The starting design was an 85-residue minibinder, three helices with an acidic loop between the second and third, and it had no reliably modelled position on its target, a glutathione S-transferase from Solanaceae. All structures and binding effects here came from computation, not experiment.

Target sequence: MEDVKLLGTKESIFTQRIIWALKLKGICYEFIEQDFSSRSSPLLVKLNPVYNKVPVIVHDGKSLAESLVILEYIEETWPLINPLFPLDPFQRASTRFWARFVDGKFYEAAKKAFFSSGETKAEGVESVVEGLHLLEGQIIGKKFFGGEKIGYLDIITGWIAYWFQYIEEIGEFKAMDSTKYPCLHAWINNFIQLPIIKQSLPTPDVVKSVFRGFKDAAALADAN

Starting binder: SPKTLAQRIRDAVEKFLDKFENSDDKDDLEELENFSPLLYVIRFYLYDDGDSDDDDDDDDEKEIRKELFELRERLERIIERIRSS

Co-folded model of the target and the binder:
């Protein structure tokens, strides 16, 4: 029996990546919900003193943070069950390249579009549109980024399939367009309907409440 | 260089709480209690994996998280004082 614990919050994009990967691998785990209102912070500080962030996996008493790092650890620890990476070295490298694009440049563009106003917001939206175009190119001719089954890039990109619509709604911008990005749109529908994805997603109301809170925080800072 | 969003949030929260530091007025409770859920969400924003603005600022962001936690505790103490007055 593997001793696996996951510290996180179910409404987090990054915690959900680890939940999906563990479910794909069929790994039983204990979920330790982090309540940012109080006492659970000391445990998080102990297990991730460098960044103080979730998710954190604890496997046989050893802790590891950063969702991209944790996903690679899960793949290397249980490589034979539903592999997340292709075997070919170049395809593995390409998978990591696009995952970092999604998690880096694209995610930063989405934050800019969400939090900003005026010309800065317009620049963020333009960068989001460019990113969606690039991702459309990567999904053409495929059911999933991983091919016939979801893989590493699907898991990293999964926030685009679900949270992004609420980022657009609450952030008051529009970039996703099923006529401009038909293959990405098909991918969104395929991804969301997978039982391991559908069953673990936070409700729309929970996600909207979190994003509304972020928007209100930014408005408070701007009034300062 | 300009303040990060986290630094602006910390400053705004501190300024907000300073406004109520000596309040005994129960009419202030509505505004203060509406603020408490926002502090919770701000901490979620700061503690989530992808919410770091820059790796070079990790120590500064860690300090801001600690400060926001302390400001939340201060808010709760102010609310309790007013409720008990």
């Amino acid at each position: 029996m593997e001793d696996v614990k996951l510290l996180g919050t179910k409404e987090s994009i990054f915690t959900q990546r680890i939940i999906w990967a563990l479910k794909l691998k069929g790994i039983c785990y204990e979920f330790i919900e982090q309540d940012f209102s109080s006492r659970s912070s000391p445990l998080l500080v102990k297990l991730n003193p460098v960044y103080n962030k979730v998710p954190v996996i604890v496997h046989d008493g050893k802790s590891l943070a950063e969702s991209l790092v944790i996903l690679e650890y899960i793949e290397e620890t249980w490589p034979l069950i539903n592999p997340l990476f292709p075997l070919d070295p170049f395809q593995r490298a390409s998978t990591r390249f696009w995952a970092r694009f999604v998690d880096g440049k694209f995610y930063e563009a989405a934050k800019k579009a969400f939090f900003s106003s005026g010309e800065t917001k317009a620049e963020g939206v333009e960068s989001v549109v460019e990113g969606l175009h690039l991702l459309e190119g990567q999904i053409i001719g495929k059911k999933f980024f991983g091919g016939e089954k979801i893989g590493y890039l699907d898991i990293i990109t999964g926030w685009i399939a679900y949270w992004f619509q609420y980022i657009e709604e609450i952030g008051e911008f529009k970039a996703m367009d099923s006529t401009k990005y038909p293959c990405l749109h098909a991918w969104i529908n395929n991804f969301i309907q997978l039982p391991i994805i559908k069953q673990s997603l936070p409700t729309p109301d929970v996600v909207k409440s979190v994003f509304r809170g972020f928007k209100d925080a930014a408005a408070l800072a701007d009034a300062n | 260089s300009p303040k990060t969003l986290a630094q602006r949030i910390r400053d705004a929260v501190e300024k907000f709480l300073d406004k109520f530091e000596n309040s005994d007025d129960k009419d202030d409770l509505e505004e203060l209690e509406n603020f408490s859920p926002l502090l919770y969400v701000i901490r979620f924003y700061l503690y989530d994996d992808g919410d770091s603005d820059d790796d070079d600022d990790d120590d500064d962001e860690k300090e801001i998280r600690k400060e926001l936690f302390e400001l939340r505790e201060r808010l709760e103490r102010i609310i309790e004082r007013i409720r008990s007055s």

## Step 1: Y47W/F69L

Binder residues Y47 in helix 2 and F69 in helix 3 had no assignable partners. Y47W/F69L made predicted binding no different. Enlarging one ring and removing the other left the placement uncertain, and the starting sequence remained the working design.

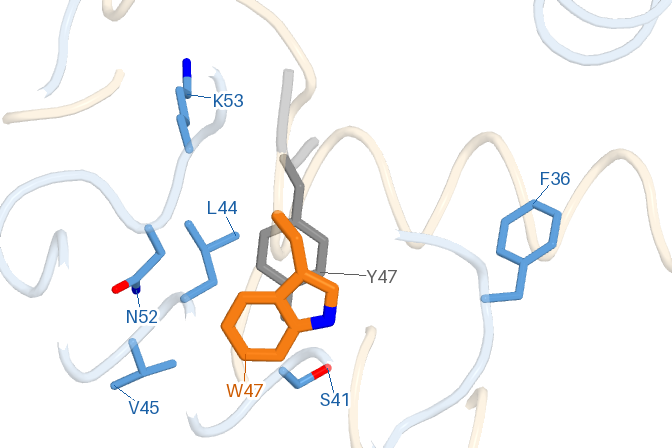
Y47W near target F36, L44 and N52, with the old side chain gray, the new one orange and target residues blue. These views use one predicted model apiece and draw its polar contacts as dashes; the text follows the consensus of the predictions, so the two can differ.

## Step 2: E61R/R72P

These swaps reversed a charge and introduced a proline in binder helix 3, where neither old residue had defined contacts. With E61R/R72P, predicted binding held steady. Proline usually disrupts helices, but without a settled complex there was little to interpret, and both were dropped.

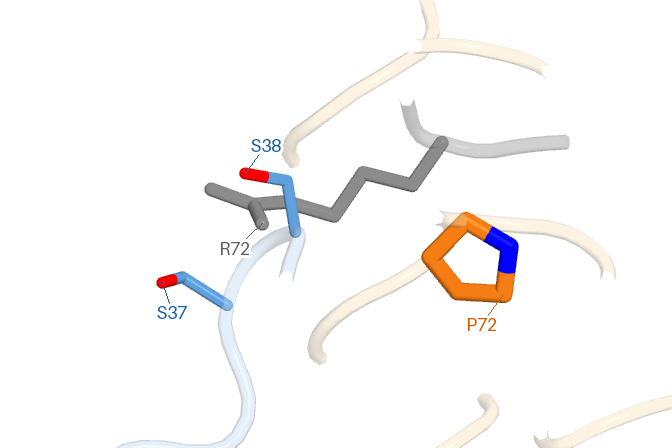
R72P with target S37 and S38.

## Step 3: L38V

Binder L38, in helix 2, also lacked known partners. Bearing L38V, the binder was predicted to bind with unchanged strength. The smaller, branched side chain brought no clear docking, so leucine stayed.

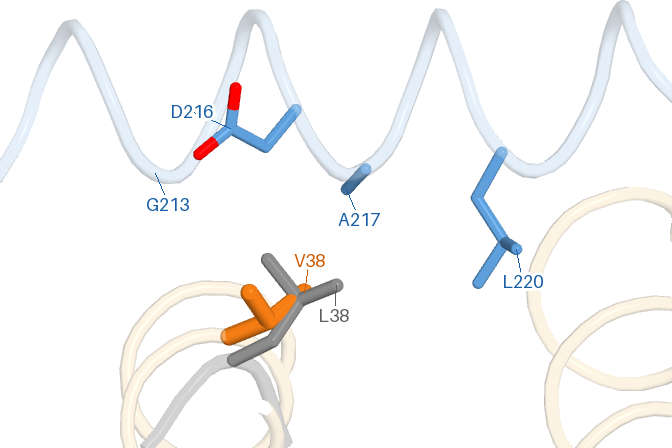
L38V with target G213, D216, A217 and L220.

## Step 4: L38Y

Next, the same unplaced leucine became an aromatic. The predicted call on L38Y was no effect on binding. The pose was still unresolved, which said little about the size this position preferred, and the swap was left out.

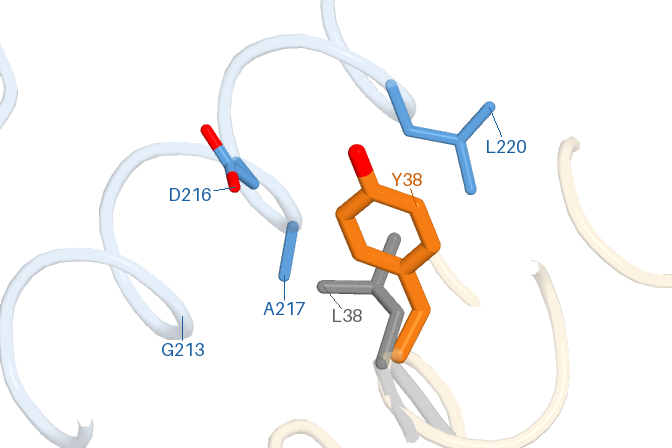
L38Y with target G213, D216, A217 and L220.

## Step 5: F44M/R65Q

Binder F44 in helix 2 and R65 in helix 3 had no dependable contacts. Basically, F44M/R65Q pushed predicted binding upward, and a defined pose emerged. Binder M44 lay against target F115 and F214, while binder Q65 hydrogen-bonded to target N52 and the backbone of Y51.

Flexible methionine may have fitted among the aromatic rings, and glutamine's amide suited a polar loop, though neither swap could claim the gain alone. Both entered the working design.

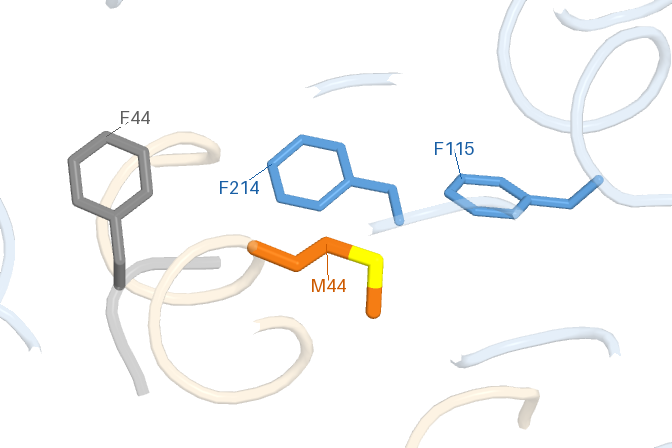
F44M with target F115 and F214, the old binder overlaid on the new pose.

## Step 6: L5K/E61K

Binder L5 in helix 1 rested on target F115 and A218, and binder E61 in helix 3 formed a salt bridge with target K53. L5K/E61K made no real difference to predicted binding.

Binder K5 only grazed target A221, and K61 had no lasting partner. The pose moved, trading contacts from binder P37 and Y40 for others from R8, L38 and V41, which may have offset the losses. Neither swap was kept.

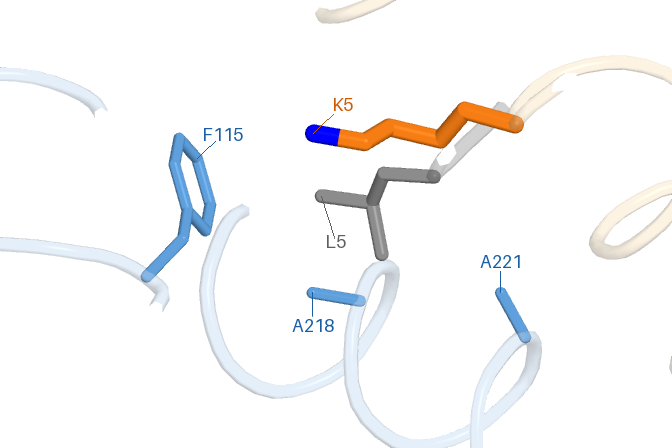
L5K with target F115, A218 and A221.

## Step 7: R43L

Binder R43, in helix 2, paired with target E11 and leaned on target F36. With R43L, predicted binding improved greatly.

Leucine gave up the salt bridge but kept the F36 contact. The binder shifted, bringing its L38 onto target G213, D216 and A217 while I9, P37 and Y40 lost some packing. A compact hydrophobic side chain probably suited the phenyl ring better than a long charged one and let helix 2 reseat. R43L was carried forward.

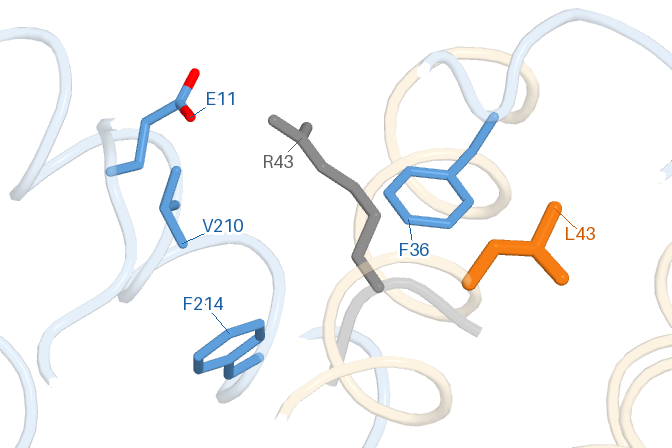
R43L with target E11, F36, V210 and F214.

## Step 8: D49E

Binder D49, in the loop, touched target F14, P55 and E66, despite sharing E66's charge. It hydrogen-bonded to target S67 and, backbone to backbone, to V54. Bearing D49E, the binder was predicted to bind more strongly.

Glutamate preserved those hydrogen bonds and packed against target F14, E66 and S67. Its extra methylene may have eased the fit to S67. Charge did not explain the gain, since it now lay near target D103 as well. The working design took E49.

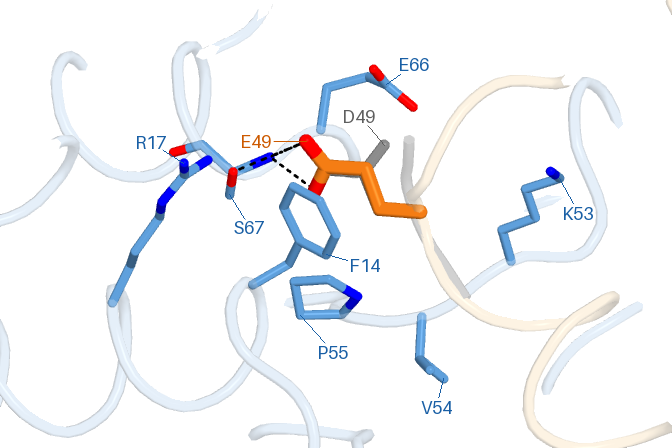
D49E with target F14, V54, P55, E66 and S67.

## Step 9: S52N

Binder S52, also in the loop, only skimmed target E108 and K111. S52N came back as doing nothing to predicted binding. The asparagine brushed target Y51 and K53 instead, and binder L5 slipped off target F115 and A218. The loop position seemed too loosely engaged to matter, and serine stayed.

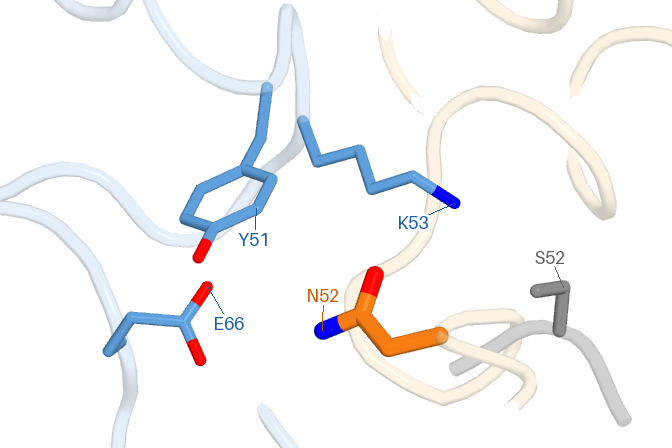
S52N with target Y51, K53 and E66.

## Step 10: D48N/E76V

Binder D48 in the loop hydrogen-bonded to target S12 and, through its backbone, to K53. Binder E76 in helix 3 had no consistent partner. Basically, D48N/E76V pushed predicted binding far downward.

Binder N48 turned to target F36 and the backbones of N52 and V54. The pose shifted, binder E49 took over the S12 bond, and binder L5 and I9 lost their packing. Neutralizing D48 plausibly put the loop out of register, although valine could also have weakened helix 3. Both were discarded.

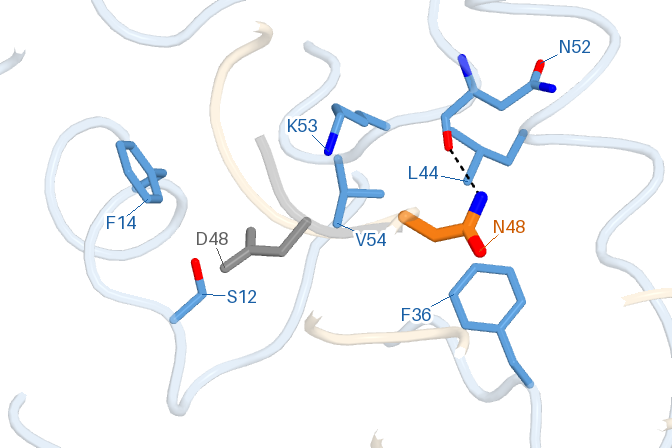
D48N with target S12, F36, N52, K53 and V54.

## Step 11: L5Q/E76D

In the working design, L5 sat against target F115 and A218, while E76 made no regular contact. L5Q/E76D left predicted binding about the same. Binder Q5 just reached target A218, D76 stayed unengaged, and binder R8 picked up target A221. As with lysine earlier, a polar residue at position 5 seemed tolerable, but the pair was not adopted.

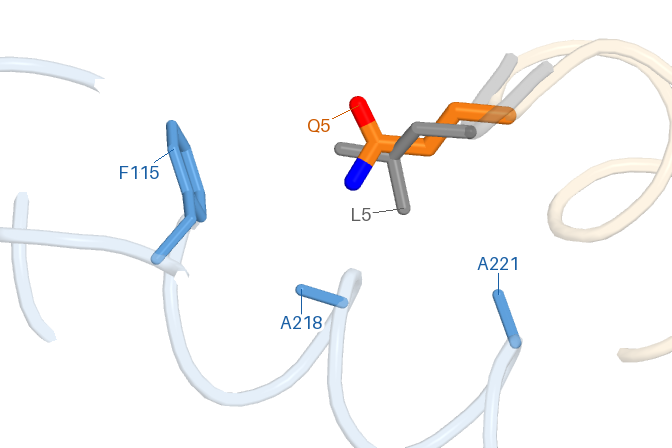
L5Q with target F115, A218 and A221.

## Step 12: E49I/E61Y

Binder E49 held target S67 and V54 by hydrogen bonds and lay against F14 and E66, while binder E61 paired with target K53. With E49I/E61Y, predicted binding weakened sharply.

Binder I49 made only a backbone bond to target K53, and Y61 rested against that lysine without a salt bridge. Isoleucine has no polar group to offer S67. Since the bridge had vanished in step 6 without net cost, position 49 was the likelier cause, though it was not isolated. Neither swap survived.

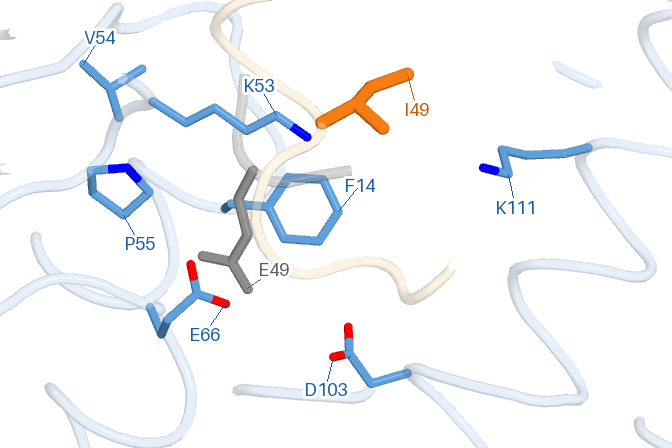
E49I with target F14, K53, V54, E66 and D103.

## Step 13: L46I/D51G

Binder L46 in helix 2 lightly touched target K53, and binder D51 in the loop was at the fringe of target E108 and K111. Bearing L46I/D51G, the binder was expected to bind more strongly.

Binder I46 made a backbone hydrogen bond to target K53, which G51 just brushed. Binder G50 and S52 gained backbone bonds to target Y107 and K111, respectively. Glycine may have freed the loop to settle while removing a charge near E108, but the swaps were not separated. Both joined the working design.

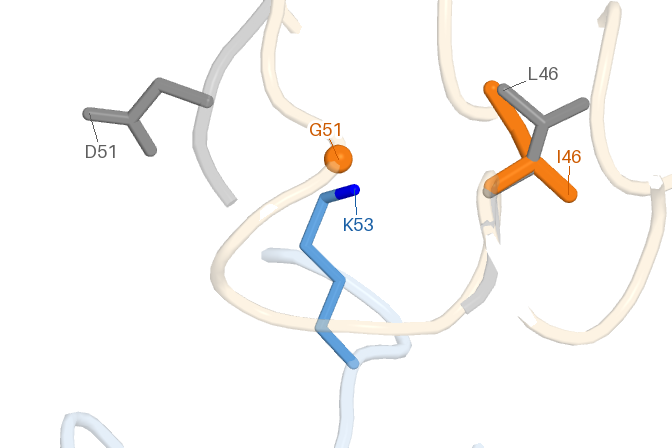
D51G and L46I with target K53, the old binder overlaid on the new pose.

## Step 14: S52N

This swap returned with binder S52 now bonded through its backbone to target K111. The predicted call on S52N was again no change in binding. Asparagine kept that bond, as one would expect of a main-chain interaction, while binder Y47 lost touch with target L44. Serine was retained.

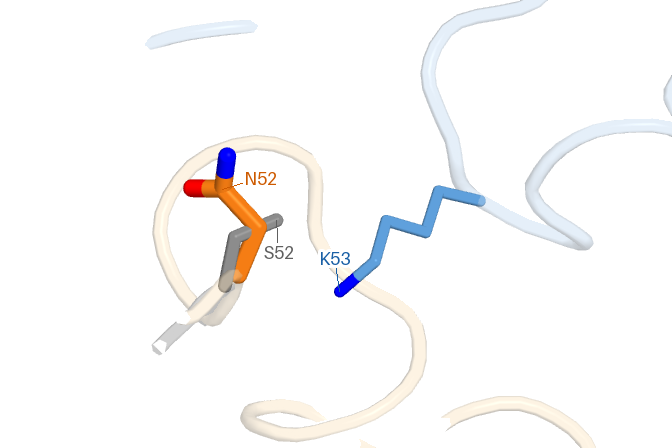
S52N with target K53.

## Step 15: Q65N

Binder Q65 hydrogen-bonded to target N52 and to the backbones of Y51 and N52. Basically, Q65N pushed predicted binding downward.

Binder N65 lost those bonds and touched target V45 instead. Binder Y40, M44 and E73 found new partners, but helix 1 lost contacts, including the salt bridge from R8 to target D222. The same amide on a shorter arm probably could not reach the target loop, so Q65 stayed.

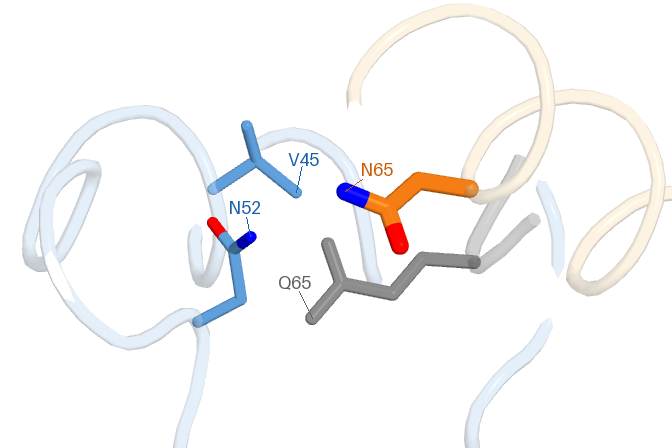
Q65N with target V45 and N52, the old binder overlaid on the new pose.

## Step 16: L38W

Binder L38 lay across the target helix bearing G213, D216 and A217. L38W made predicted binding weaker. Tryptophan kept target D216 and reached L220, but left G213 and A217. Those small residues likely offered a shallow seat that fitted leucine better than a broad indole, and the swap was dropped.

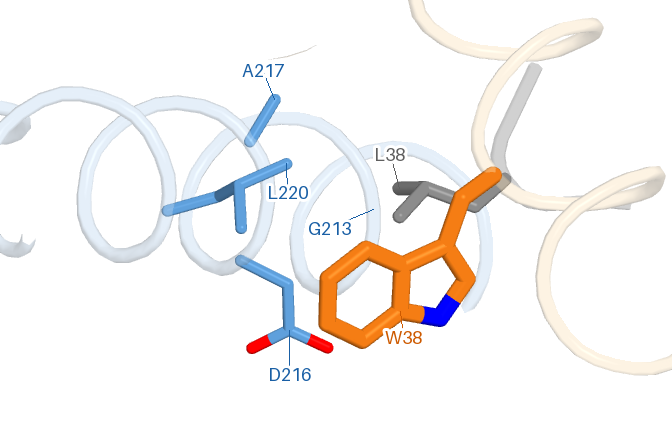
L38W with target G213, D216, A217 and L220.

## Step 17: F69D

Binder F69 covered target F36, S37, S38 and S41. With F69D, predicted binding held steady.

Aspartate hydrogen-bonded to target S40. Binder R72 gave up the target F36 backbone for R39, which also formed a salt bridge with binder E73. On this largely polar patch, the new interactions apparently balanced the lost ring. The working design kept F69.

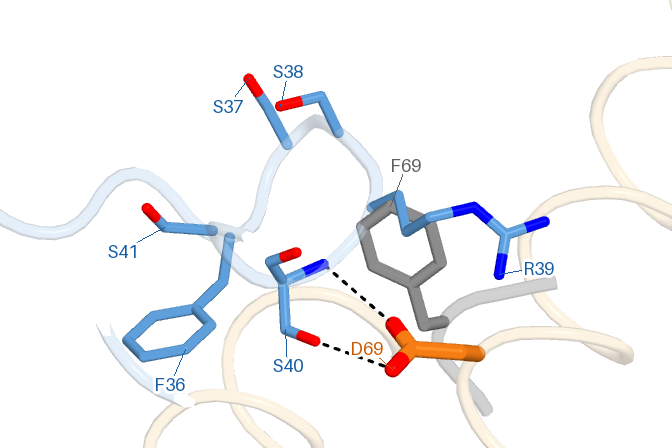
F69D with target F36 and S37 through S41.

## Step 18: Q65D

Binder Q65, with its hydrogen bonds to target Y51 and N52, was exchanged for an acid. Bearing Q65D, the binder was predicted to bind far less strongly.

Binder D65 touched target N52 without hydrogen-bonding. Nearby, binder D58 left target Y51 and binder E61 lost its bridge to target K53, and new contacts elsewhere did not compensate. Aspartate is as short as asparagine, but is also charged and cannot donate a side-chain hydrogen bond, which may explain the larger loss. It was not kept.

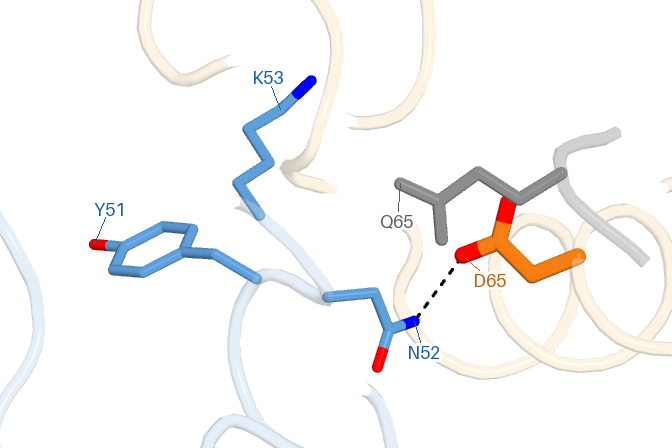
Q65D with target Y51, N52 and K53.

## The best design and what the target wants

The best design came from step 13 and carried R43L/F44M/L46I/D49E/D51G/R65Q. Its predicted binding was far stronger than at the start, with a confidently modelled interface.

Final binder: SPKTLAQRIRDAVEKFLDKFENSDDKDDLEELENFSPLLYVILMYIYDEGGSDDDDDDDDEKEIQKELFELRERLERIIERIRSS

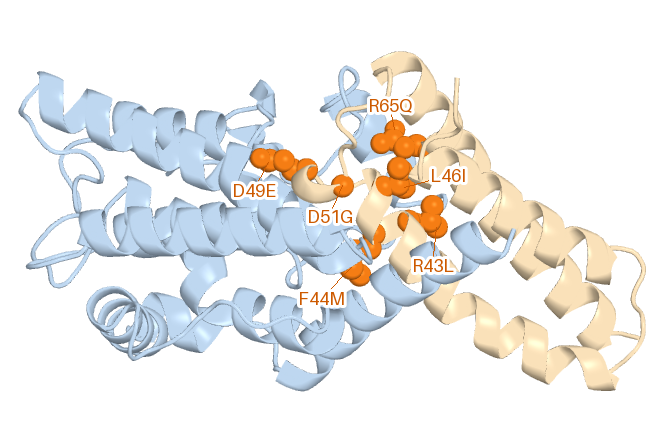
The whole final complex, with the target pale blue, the binder pale orange and side chains that differ from the start as orange spheres.

The predictions favored a hydrophobic face on binder helix 2, with leucine at 43 against target F36 and leucine at 38 over target G213 and A217. Binder M44 ended up against target E11, F36 and V210, while V41 and Y45 met target F214.

In the binder loop, they favored acids at 48 and 49 to hydrogen-bond with target S12 and S67, with glutamate preferred at 49. I46 and G51, introduced together, came with added backbone bonds to target K53, Y107 and K111. In helix 3, glutamine at 65 offered the length and neutral amide that appeared to suit target Y51 and N52. Binder positions 5, 52 and 69 were more forgiving.

The modelling argued against arginine at 43, tryptophan at 38, and asparagine or especially aspartate at 65. Removing the acid at 48 or 49 also looked best avoided, although that evidence came only from paired swaps.